A site built mostly from loops poses an awkward chemical problem: aromatic and aliphatic side chains lie among exposed backbone groups, so a binder has to cover greasy surface while offering hydrogen bonds in place of the water it displaces. Such a site was presented by a bacterial extradiol ring-cleavage dioxygenase class III enzyme subunit B domain-containing protein, and the binder was a helical miniprotein of 68 residues.

Target sequence: MNAIDNNEFTRTWSSLGSGIAPRAIVSVSAHWYTEGTGVTAMDNPRTIHDFWGFPPELSEVTYAAPGDPEIAELVRDVAKPTLVQNDHEWGLDHGTWSVLKHMFPDASIPVVQLSIDATKPLSEHFALGTRLATLARDHNVLIVGSGNVVHNLSLVDWQAGNNGVAWADSFDAAARDIMLDDPSRLESLTSHPDFPRAVPTPDHFLPLAYIAGVNAELGGQVDVFNEQRTLGSLSMTGYRVAS

Starting binder: LVDIDELFREHREDFSRLARNLGLTDQEVINLMKRQQAKAPPDIQEQLKNREDAFEYFRKMLQMLQPF

Here is the predicted structure of the unmutated complex.
Amino acid sequence: MNAIDNNEFTRTWSSLGSGIAPRAIVSVSAHWYTEGTGVTAMDNPRTIHDFWGFPPELSEVTYAAPGDPEIAELVRDVAKPTLVQNDHEWGLDHGTWSVLKHMFPDASIPVVQLSIDATKPLSEHFALGTRLATLARDHNVLIVGSGNVVHNLSLVDWQAGNNGVAWADSFDAAARDIMLDDPSRLESLTSHPDFPRAVPTPDHFLPLAYIAGVNAELGGQVDVFNEQRTLGSLSMTGYRVAS
Amino acid sequence: LVDIDELFREHREDFSRLARNLGLTDQEVINLMKRQQAKAPPDIQEQLKNREDAFEYFRKMLQMLQPF
């Protein structure tokens, strides 16, 4: 629903895309969670609609950005020693197109997705992020991570509105402090007492490890945006790293 | 108020599909629905007395969580 709604979160995404024109986008989405690492390598990725029972308007959302096999090959090169396989069957999942539809509404910038290898620890995702920084530094590629720092759907409070429960606020604040001080310490959050509740599965948390890795390599300022919990146990807080 | 276990069982195909899409077990969804029923404000609790209305309420709630 965020993809077709106009709210304060999506207005911030629109402003993030204003005034920049990357050569291509590499998107790391929580929703492409695989055994082994893949990168989309097709010329024209499909728009993936993996929702069930939604109104037709959501099923009709398209984000017809081109792919870029040349960028996919470059991703494979810079990722070494991580082995990355070309993929021709995935596409642009809603973690990607829901954000990019607001950031770059013309869909003219090529997009490739990089999967999150479910078999790897956070430290390896961070390390891959440091290697992806070459794309940003040398090739005018924008690296986008799409997920949630706090993501516990089993503990949602439907009546909470844009409020968090105390443990969700606490964990989100701890993540913010690390990202603003030294993103290379992100792994220390795995020892935080609220980590098991905030991150019951790694998929929505791991995109941040890639952004932290890019920042560790490039340096620069980290900005926080959309600093907010919703429905008790979800956080919308995002980070932008300067290059 | 409707019996959540019975409601889930009556609509198992729909609720189990939504649970899988959310990355949750059937029991986790049942527990979530029970908590939401228990916390519901009075106007929603009145809505949840009717079995068909309760199904639509919880189906919509679960559908709206899928984008997260």
């Amino acid at each position: 629903m965020n993809a077709i709604d106009n709210n304060e979160f999506t207005r911030t995404w629109s402003s993030l895309g204003s005034g920049i024109a990357p050569r291509a986008i590499v998107s790391v989405s929580a929703h492409w969670y695989t055994e082994g690492t893949g990168v989309t390598a097709m010329d024209n990725p499909r728009t993936i609609h993996d929702f069930w029972g939604f109104p037709p308007e959501l099923s009709e959302v398209t984000y017809a950005a081109p792919g870029d096999p040349e960028i996919a090959e470059l991703v494979r090169d810079v990722a070494k020693p991580t082995l990355v396989q070309n993929d021709h069957e995935w596409g642009l999942d809603h973690g990607t197109w829901s954000v990019l539809k607001h950031m770059f509404p013309d869909a003219s910038i090529p997009v490739v997705q990089l999967s999150i290898d479910a078999t790897k620890p956070l430290s390896e995702h961070f390390a891959l992020g440091t290697r992806l920084a070459t794309l940003a530094r040398d090739h005018n590629v924008l690296i986008v991570g799409s997920g949630n720092v706090v993501h516990n759907l089993s503990l949602v409070d439907w009546q909470a509105g844009n409020n968090g429960v105390a443990w969700a606020d606490s964990f989100d604040a701890a993540a913010r402090d690390i990202m603003l001080d030294d993103p290379s310490r992100l792994e220390s959050l795995t020892s935080h007492p609220d980590f098991p509740r905030a991150v019951p599965t790694p998929d929505h948390f791991l995109p941040l490890a890639y952004i932290a890795g890019v920042n560790a390599e490039l340096g620069g300022q980290v900005d926080v945006f959309n600093e907010q919990r919703t429905l008790g146990s979800l956080s919308m807080t995002g980070y932008r790293v300067a290059s | 108020l409707v019996d959540i276990d019975e409601l889930f069982r009556e609509h198992r195909e729909d609720f189990s599909r939504l649970a899988r899409n959310l990355g949750l077990t059937d029991q986790e969804v049942i527990n979530l629905m029970k908590r939401q029923q228990a916390k519901a404000p009075p106007d929603i609790q009145e809505q949840l007395k009717n079995r068909e209305d309760a199904f639509e309420y919880f189906r919509k709630m679960l559908q709206m969580l899928q984008p997260f």

All structures and changes in binding were computed, not measured.

At the start, the binder's first helix lay against target Trp52 and Leu153, while its second followed the target loop from Ser154 to Trp158. Its fourth helix ran between target Trp158 and the stretch from Phe51 to Phe54, delivering the binder's terminal Phe68 to target His151, His204, Thr230 and Leu234.

Round 1 changed binder glutamine 63 to isoleucine and phenylalanine 68 to glycine, and computed binding went down sharply. Ile63 still rested on target Gly53 and Phe54 but could not hydrogen-bond to the Gly53 backbone. Gly68 kept neither the packing nor the backbone hydrogen bonds of phenylalanine. Loss of that terminal anchor was a plausible cause, although the mutations were not tested separately. Both were discarded.

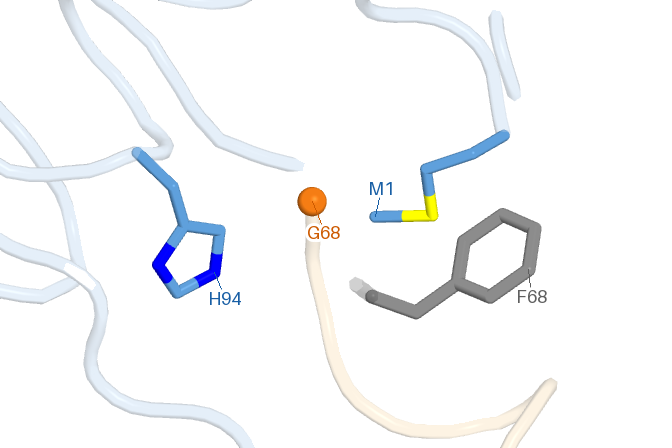
Phenylalanine 68 to glycine near target Met1 and His94, with the old binder laid onto the new pose, the old side chain gray, the new residue orange and target residues blue. In every panel, a dashed line is a polar contact in that particular model; the text counts only contacts that most of the models share.

Round 2 changed glutamate 28 to glutamine and proline 67 to leucine, and the modelled interface improved. At the end of the fourth helix, Pro67 had touched target Phe51 and Phe54 and made a backbone hydrogen bond to His94. Leu67 instead lay against target Met1, Phe54 and Leu58, and binder Phe68 additionally reached target Leu231 and Met236. Position 28 only grazed target Ser154 either way, so better hydrophobic seating of the binder's end seemed the likelier explanation. Both mutations were carried forward.

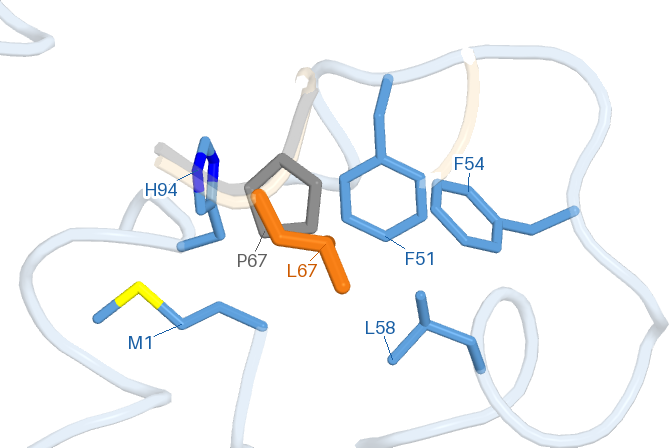
Proline 67 to leucine, with target Met1, Phe51, Phe54, Leu58 and His94.

In round 3, mutating glutamine 66 to valine was predicted to diminish binding. From the fourth helix, the glutamine had contacted target Phe51 and Phe54 and hydrogen-bonded to the Trp52 backbone. Valine retained only Phe51 and a main-chain bond to target His94, probably because it was too short and lacked a polar tip. Gln66 stayed.

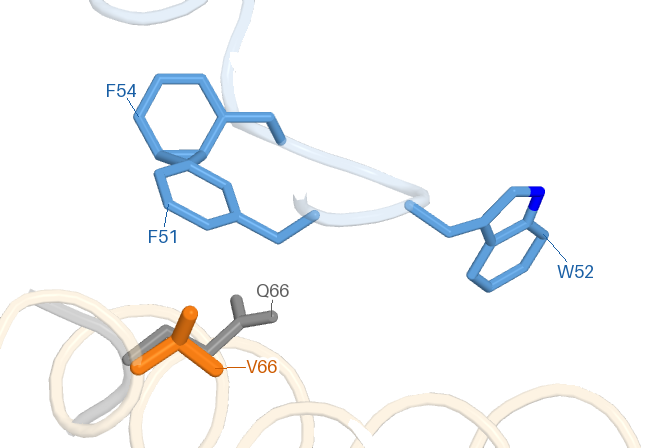
Glutamine 66 to valine, with target Phe51, Trp52 and Phe54.

Round 4 took the same glutamine 66 to tyrosine, which was inferior by the score to the best design so far. Tyrosine hydrogen-bonded to target Asp50 and pressed against Asp50, Phe51 and His94, but it too gave up Phe54 and the bond to the Trp52 backbone. New contacts apparently could not replace the particular fit of glutamine, and the mutation was dropped.

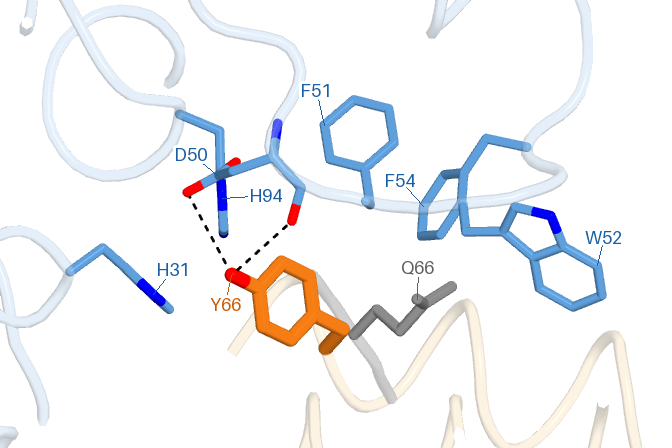
Glutamine 66 to tyrosine, with target His31, Asp50, Phe51, Trp52, Phe54 and His94.

Round 5 changed arginine 17 to methionine in the first helix, and computed binding held about level. Both side chains leaned on target Trp52, suggesting that this contact did not depend on a positive charge. Binder Leu67 left target Leu58 at no evident cost. Arginine was retained.

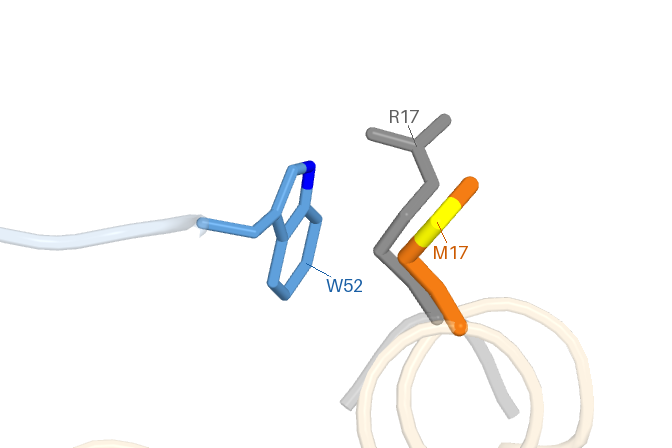
Arginine 17 to methionine beside target Trp52.

In round 6, asparagine 21 to glutamate left the design about equal by the score. Asparagine, a turn further along the first helix, had only brushed target Phe51 and Trp52, whereas glutamate settled against Trp52. The price of placing a charge beside an aromatic ring may have offset the closer contact. The mutation was not kept.

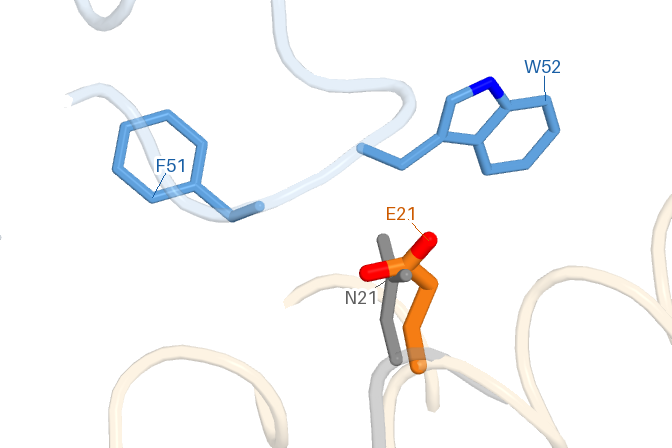
Asparagine 21 to glutamate, with target Phe51 and Trp52.

Round 7 shortened glutamine 36 to asparagine in the second helix, and this was predicted to boost binding. The amide still hydrogen-bonded to the backbone of target Val156 and Trp158, although it no longer packed against Trp158. Elsewhere, binder Leu65 gained target Leu153 and binder Leu67 lost target Leu58. A shorter side chain has less flexibility to surrender on binding, which may have made the same bonds cheaper. Asn36 joined the best design so far.

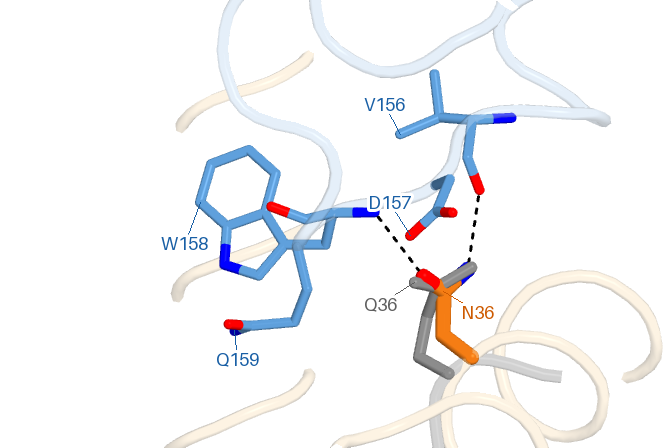
Glutamine 36 to asparagine, with target Val156, Asp157, Trp158 and Gln159.

Round 8 combined arginine 17 to serine, isoleucine 44 to phenylalanine and phenylalanine 68 to methionine, and the modelled interface deteriorated. Ser17 still met target Trp52, and Phe44, in the third helix, made fuller contact with target Gln159. Met68 kept target His151 and Leu234 but lost Thr230, Leu231, Met236 and the hydrogen bond to His204. As in round 1, suspicion fell on removal of the terminal ring, without proof. All three were set aside.

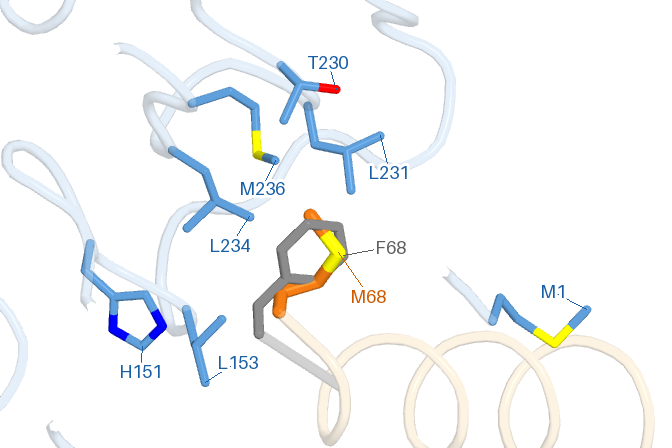
Phenylalanine 68 to methionine, with target Met1, His151, Leu153, Thr230, Leu231, Leu234 and Met236.

Round 9 enlarged leucine 65 to phenylalanine, and computed binding went down steeply. Either residue reached from the fourth helix to target Leu153, Val156 and Trp158, but the salt bridge between binder Lys39 and target Asp157 disappeared. The bulkier ring may have disturbed how this target loop sat against the second helix. Leucine remained.

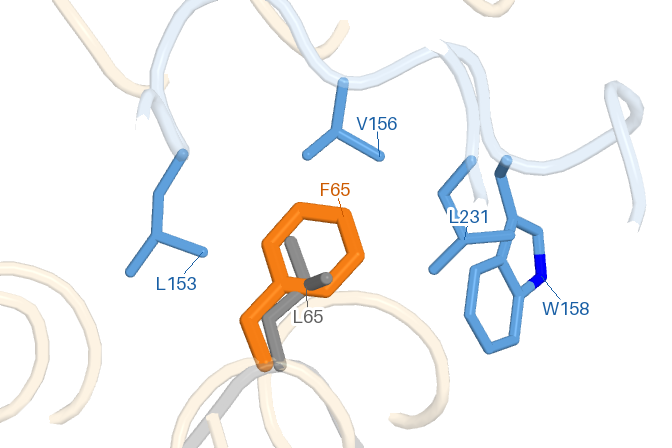
Leucine 65 to phenylalanine, with target Leu153, Val156, Trp158 and Leu231.

Round 10 returned asparagine 36 to glutamine and changed methionine 61 to lysine and leucine 67 to glutamine, with little effect on predicted binding. Gln36 kept its hydrogen bonds and added packing against target Asp157 and Trp158, while Lys61 took over methionine's contact with Trp158. Gln67 traded target Phe51 and Phe54 for Met1 and a hydrogen bond to the Asn2 backbone. Gains and losses may have cancelled, and the combination was not adopted.

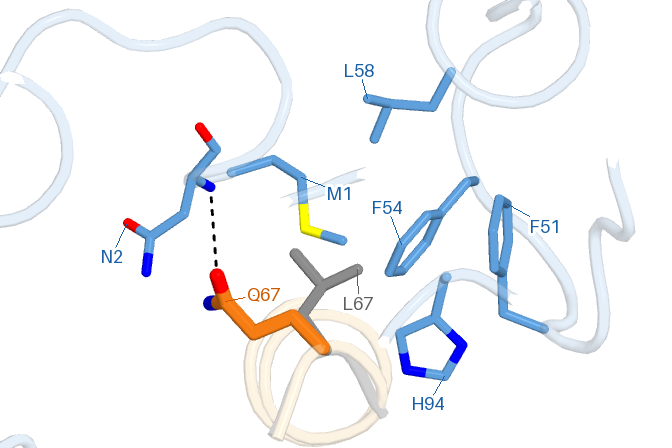
Leucine 67 to glutamine, with target Met1, Asn2, Phe51, Phe54, Leu58 and His94.

In round 11, arginine 59 to lysine left computed binding essentially unchanged. This fourth-helix position skimmed target Gly53 before and Trp52 afterwards, so exchanging like charges at the rim presumably altered little. Arginine stayed.

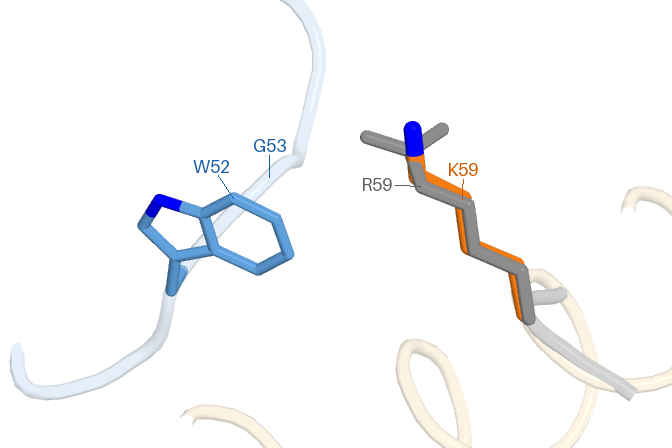
Arginine 59 to lysine, with target Trp52 and Gly53.

Round 12 changed arginine 35 to asparagine, glutamine 47 to isoleucine and methionine 61 to lysine, and the result was superior by the score. Position 35 gave up its hydrogen bond to the target Ser154 backbone and its contact with Leu155, while position 47, in the third helix, had no lasting contact in either form. Lys61 lay against target Trp158, as the long carbon chain of lysine allows.

Around that tryptophan, binder Leu32 and Asn36 gained packing as Tyr57 and Met64 lost it, and binder Gln28 closed on target Ser154. This rearrangement might explain the gain, but no single mutation could be credited, especially as Lys61 had also appeared in the neutral round 10. All three were carried forward.

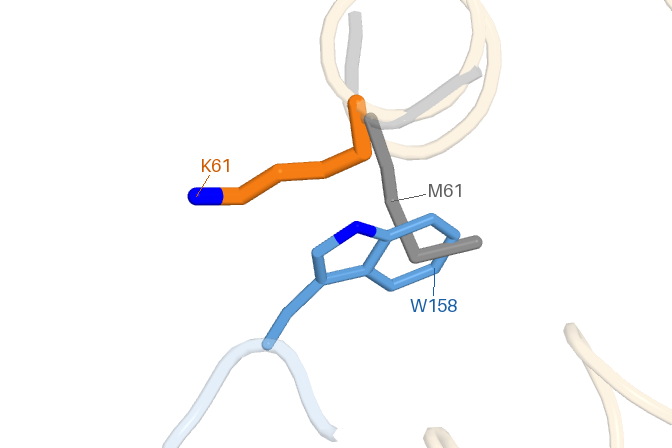
Methionine 61 to lysine beside target Trp158.

Round 13 changed leucine 62 to phenylalanine and leucine 65 to tyrosine, and the modelled interface deteriorated greatly. Both rings kept the leucines' target partners, and Tyr65 even hydrogen-bonded to target Trp158. However, binder Leu32 lost that tryptophan and binder Phe68 lost target Leu231. Together with round 9, this suggested that an aromatic ring crowded position 65, though Phe62 may have contributed. Both leucines were retained.

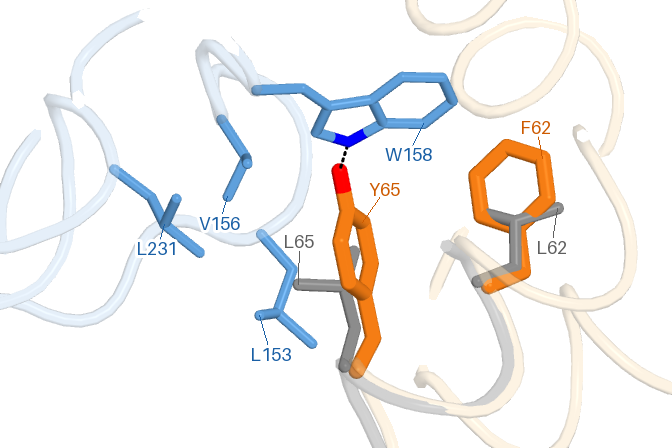
Leucine 65 to tyrosine and leucine 62 to phenylalanine, with target Leu153, Val156, Trp158 and Leu231.

In round 14, glutamine 28 to threonine, phenylalanine 58 to glutamine and leucine 67 to phenylalanine were together predicted to diminish binding severely. Thr28 still touched target Ser154, Gln58 abandoned target Trp158, and Phe67 exchanged target Met1 for Phe51 and Leu58 while keeping Phe54. Binder Leu32 also came away from target Val156 and Trp158. Thinner cover over that loop was a reasonable explanation, but the extra bulk at 67 could not be excluded. None was kept.

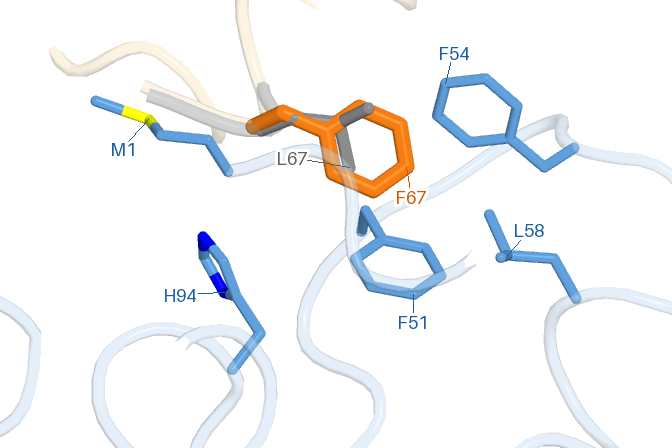
Leucine 67 to phenylalanine, with target Met1, Phe51, Phe54, Leu58 and His94.

Round 15 paired asparagine 21 to leucine with leucine 62 to phenylalanine, and computed binding went down. Leu21 made firmer contact with target Trp52 and Phe62 stayed on target Trp158, but binder Phe68 slipped from target Leu231, as in round 13. The shared Phe62 may have nudged the fourth helix, although it was never tried alone. The pair was rejected.

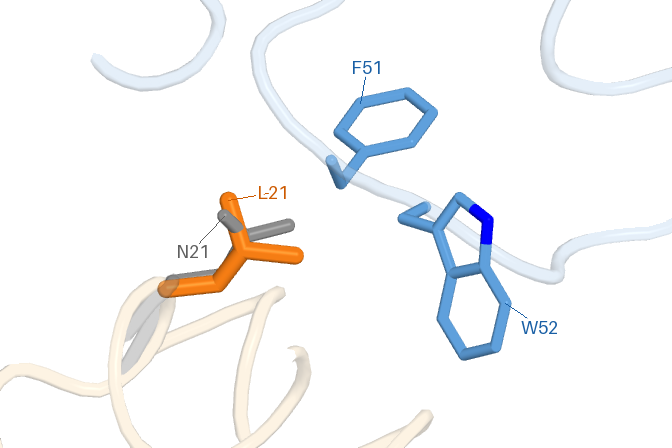
Asparagine 21 to leucine, with target Phe51 and Trp52.

Round 16 changed asparagine 21 to threonine, and the modelled interface neither improved nor deteriorated appreciably. Threonine remained at the fringe of target Trp52, so one small polar residue seemed to serve as well as another. Asparagine stayed.

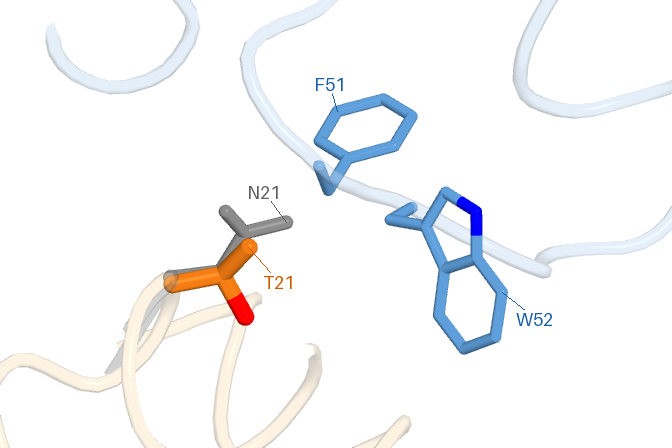
Asparagine 21 to threonine, with target Phe51 and Trp52.

In round 17, glutamine 63 to tyrosine was about even by the score with the best design so far. The ring spread over target Trp52, Gly53 and Phe54 but lacked glutamine's hydrogen bond to the Gly53 backbone, and binder Phe68 lost target Leu231. Either those contacts mattered little or the added packing compensated. The mutation was not adopted.

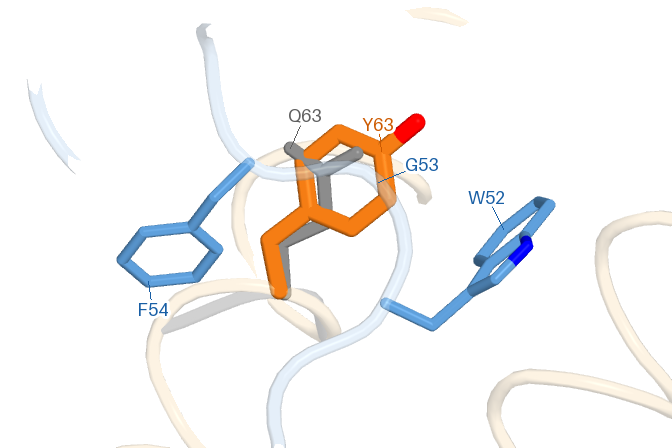
Glutamine 63 to tyrosine, with target Trp52, Gly53 and Phe54.

The best design overall was that of round 12, far superior to the start by the score and with a confidently predicted interface. Its new residues were Gln28, Asn35, Asn36, Ile47, Lys61 and Leu67.

Final binder: LVDIDELFREHREDFSRLARNLGLTDQQVINLMKNNQAKAPPDIQEILKNREDAFEYFRKKLQMLQLF

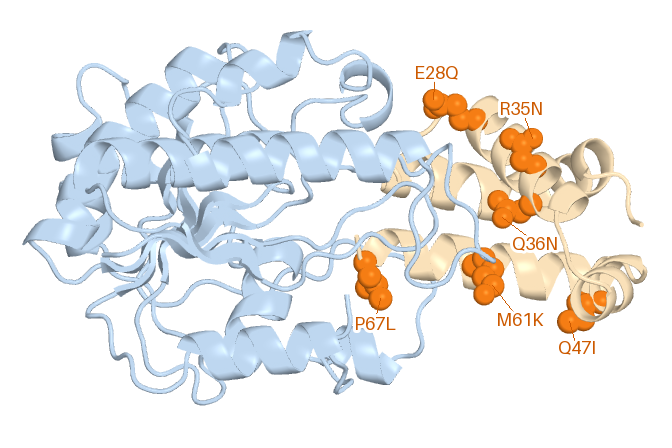
The whole final complex, with the target pale blue, the binder pale orange and side chains that differ from the start as orange spheres.

Along the target loop from Leu153 to Trp158, the predictions favored a close, largely nonpolar fit. Binder Leu32, Phe58, Lys61, Leu62 and Leu65 surrounded the tryptophan, a short amide at binder position 36 bonded to the loop's backbone, and binder Lys39 paired with target Asp157. Toward the binder's end, they favored glutamine at 66 for the target Trp52 backbone, leucine at 67 against target Met1 and Phe54, and phenylalanine at 68 against target Thr230, Leu231, Leu234 and Met236, with its main chain bonded to His151 and His204. The first helix covered target Trp52, and binder positions 17, 21, 59 and 63 tolerated the single substitutions tried.

The predictions argued most directly against an aromatic ring at binder position 65 and against valine or tyrosine at 66. On the weaker evidence of combined mutations, they also disfavored enlarging binder Leu62 or removing the rings of Phe58 and Phe68. Added bulk or an extra hydrogen bond did not by itself raise computed binding, which seemed to depend more on each side chain fitting without displacing its neighbors.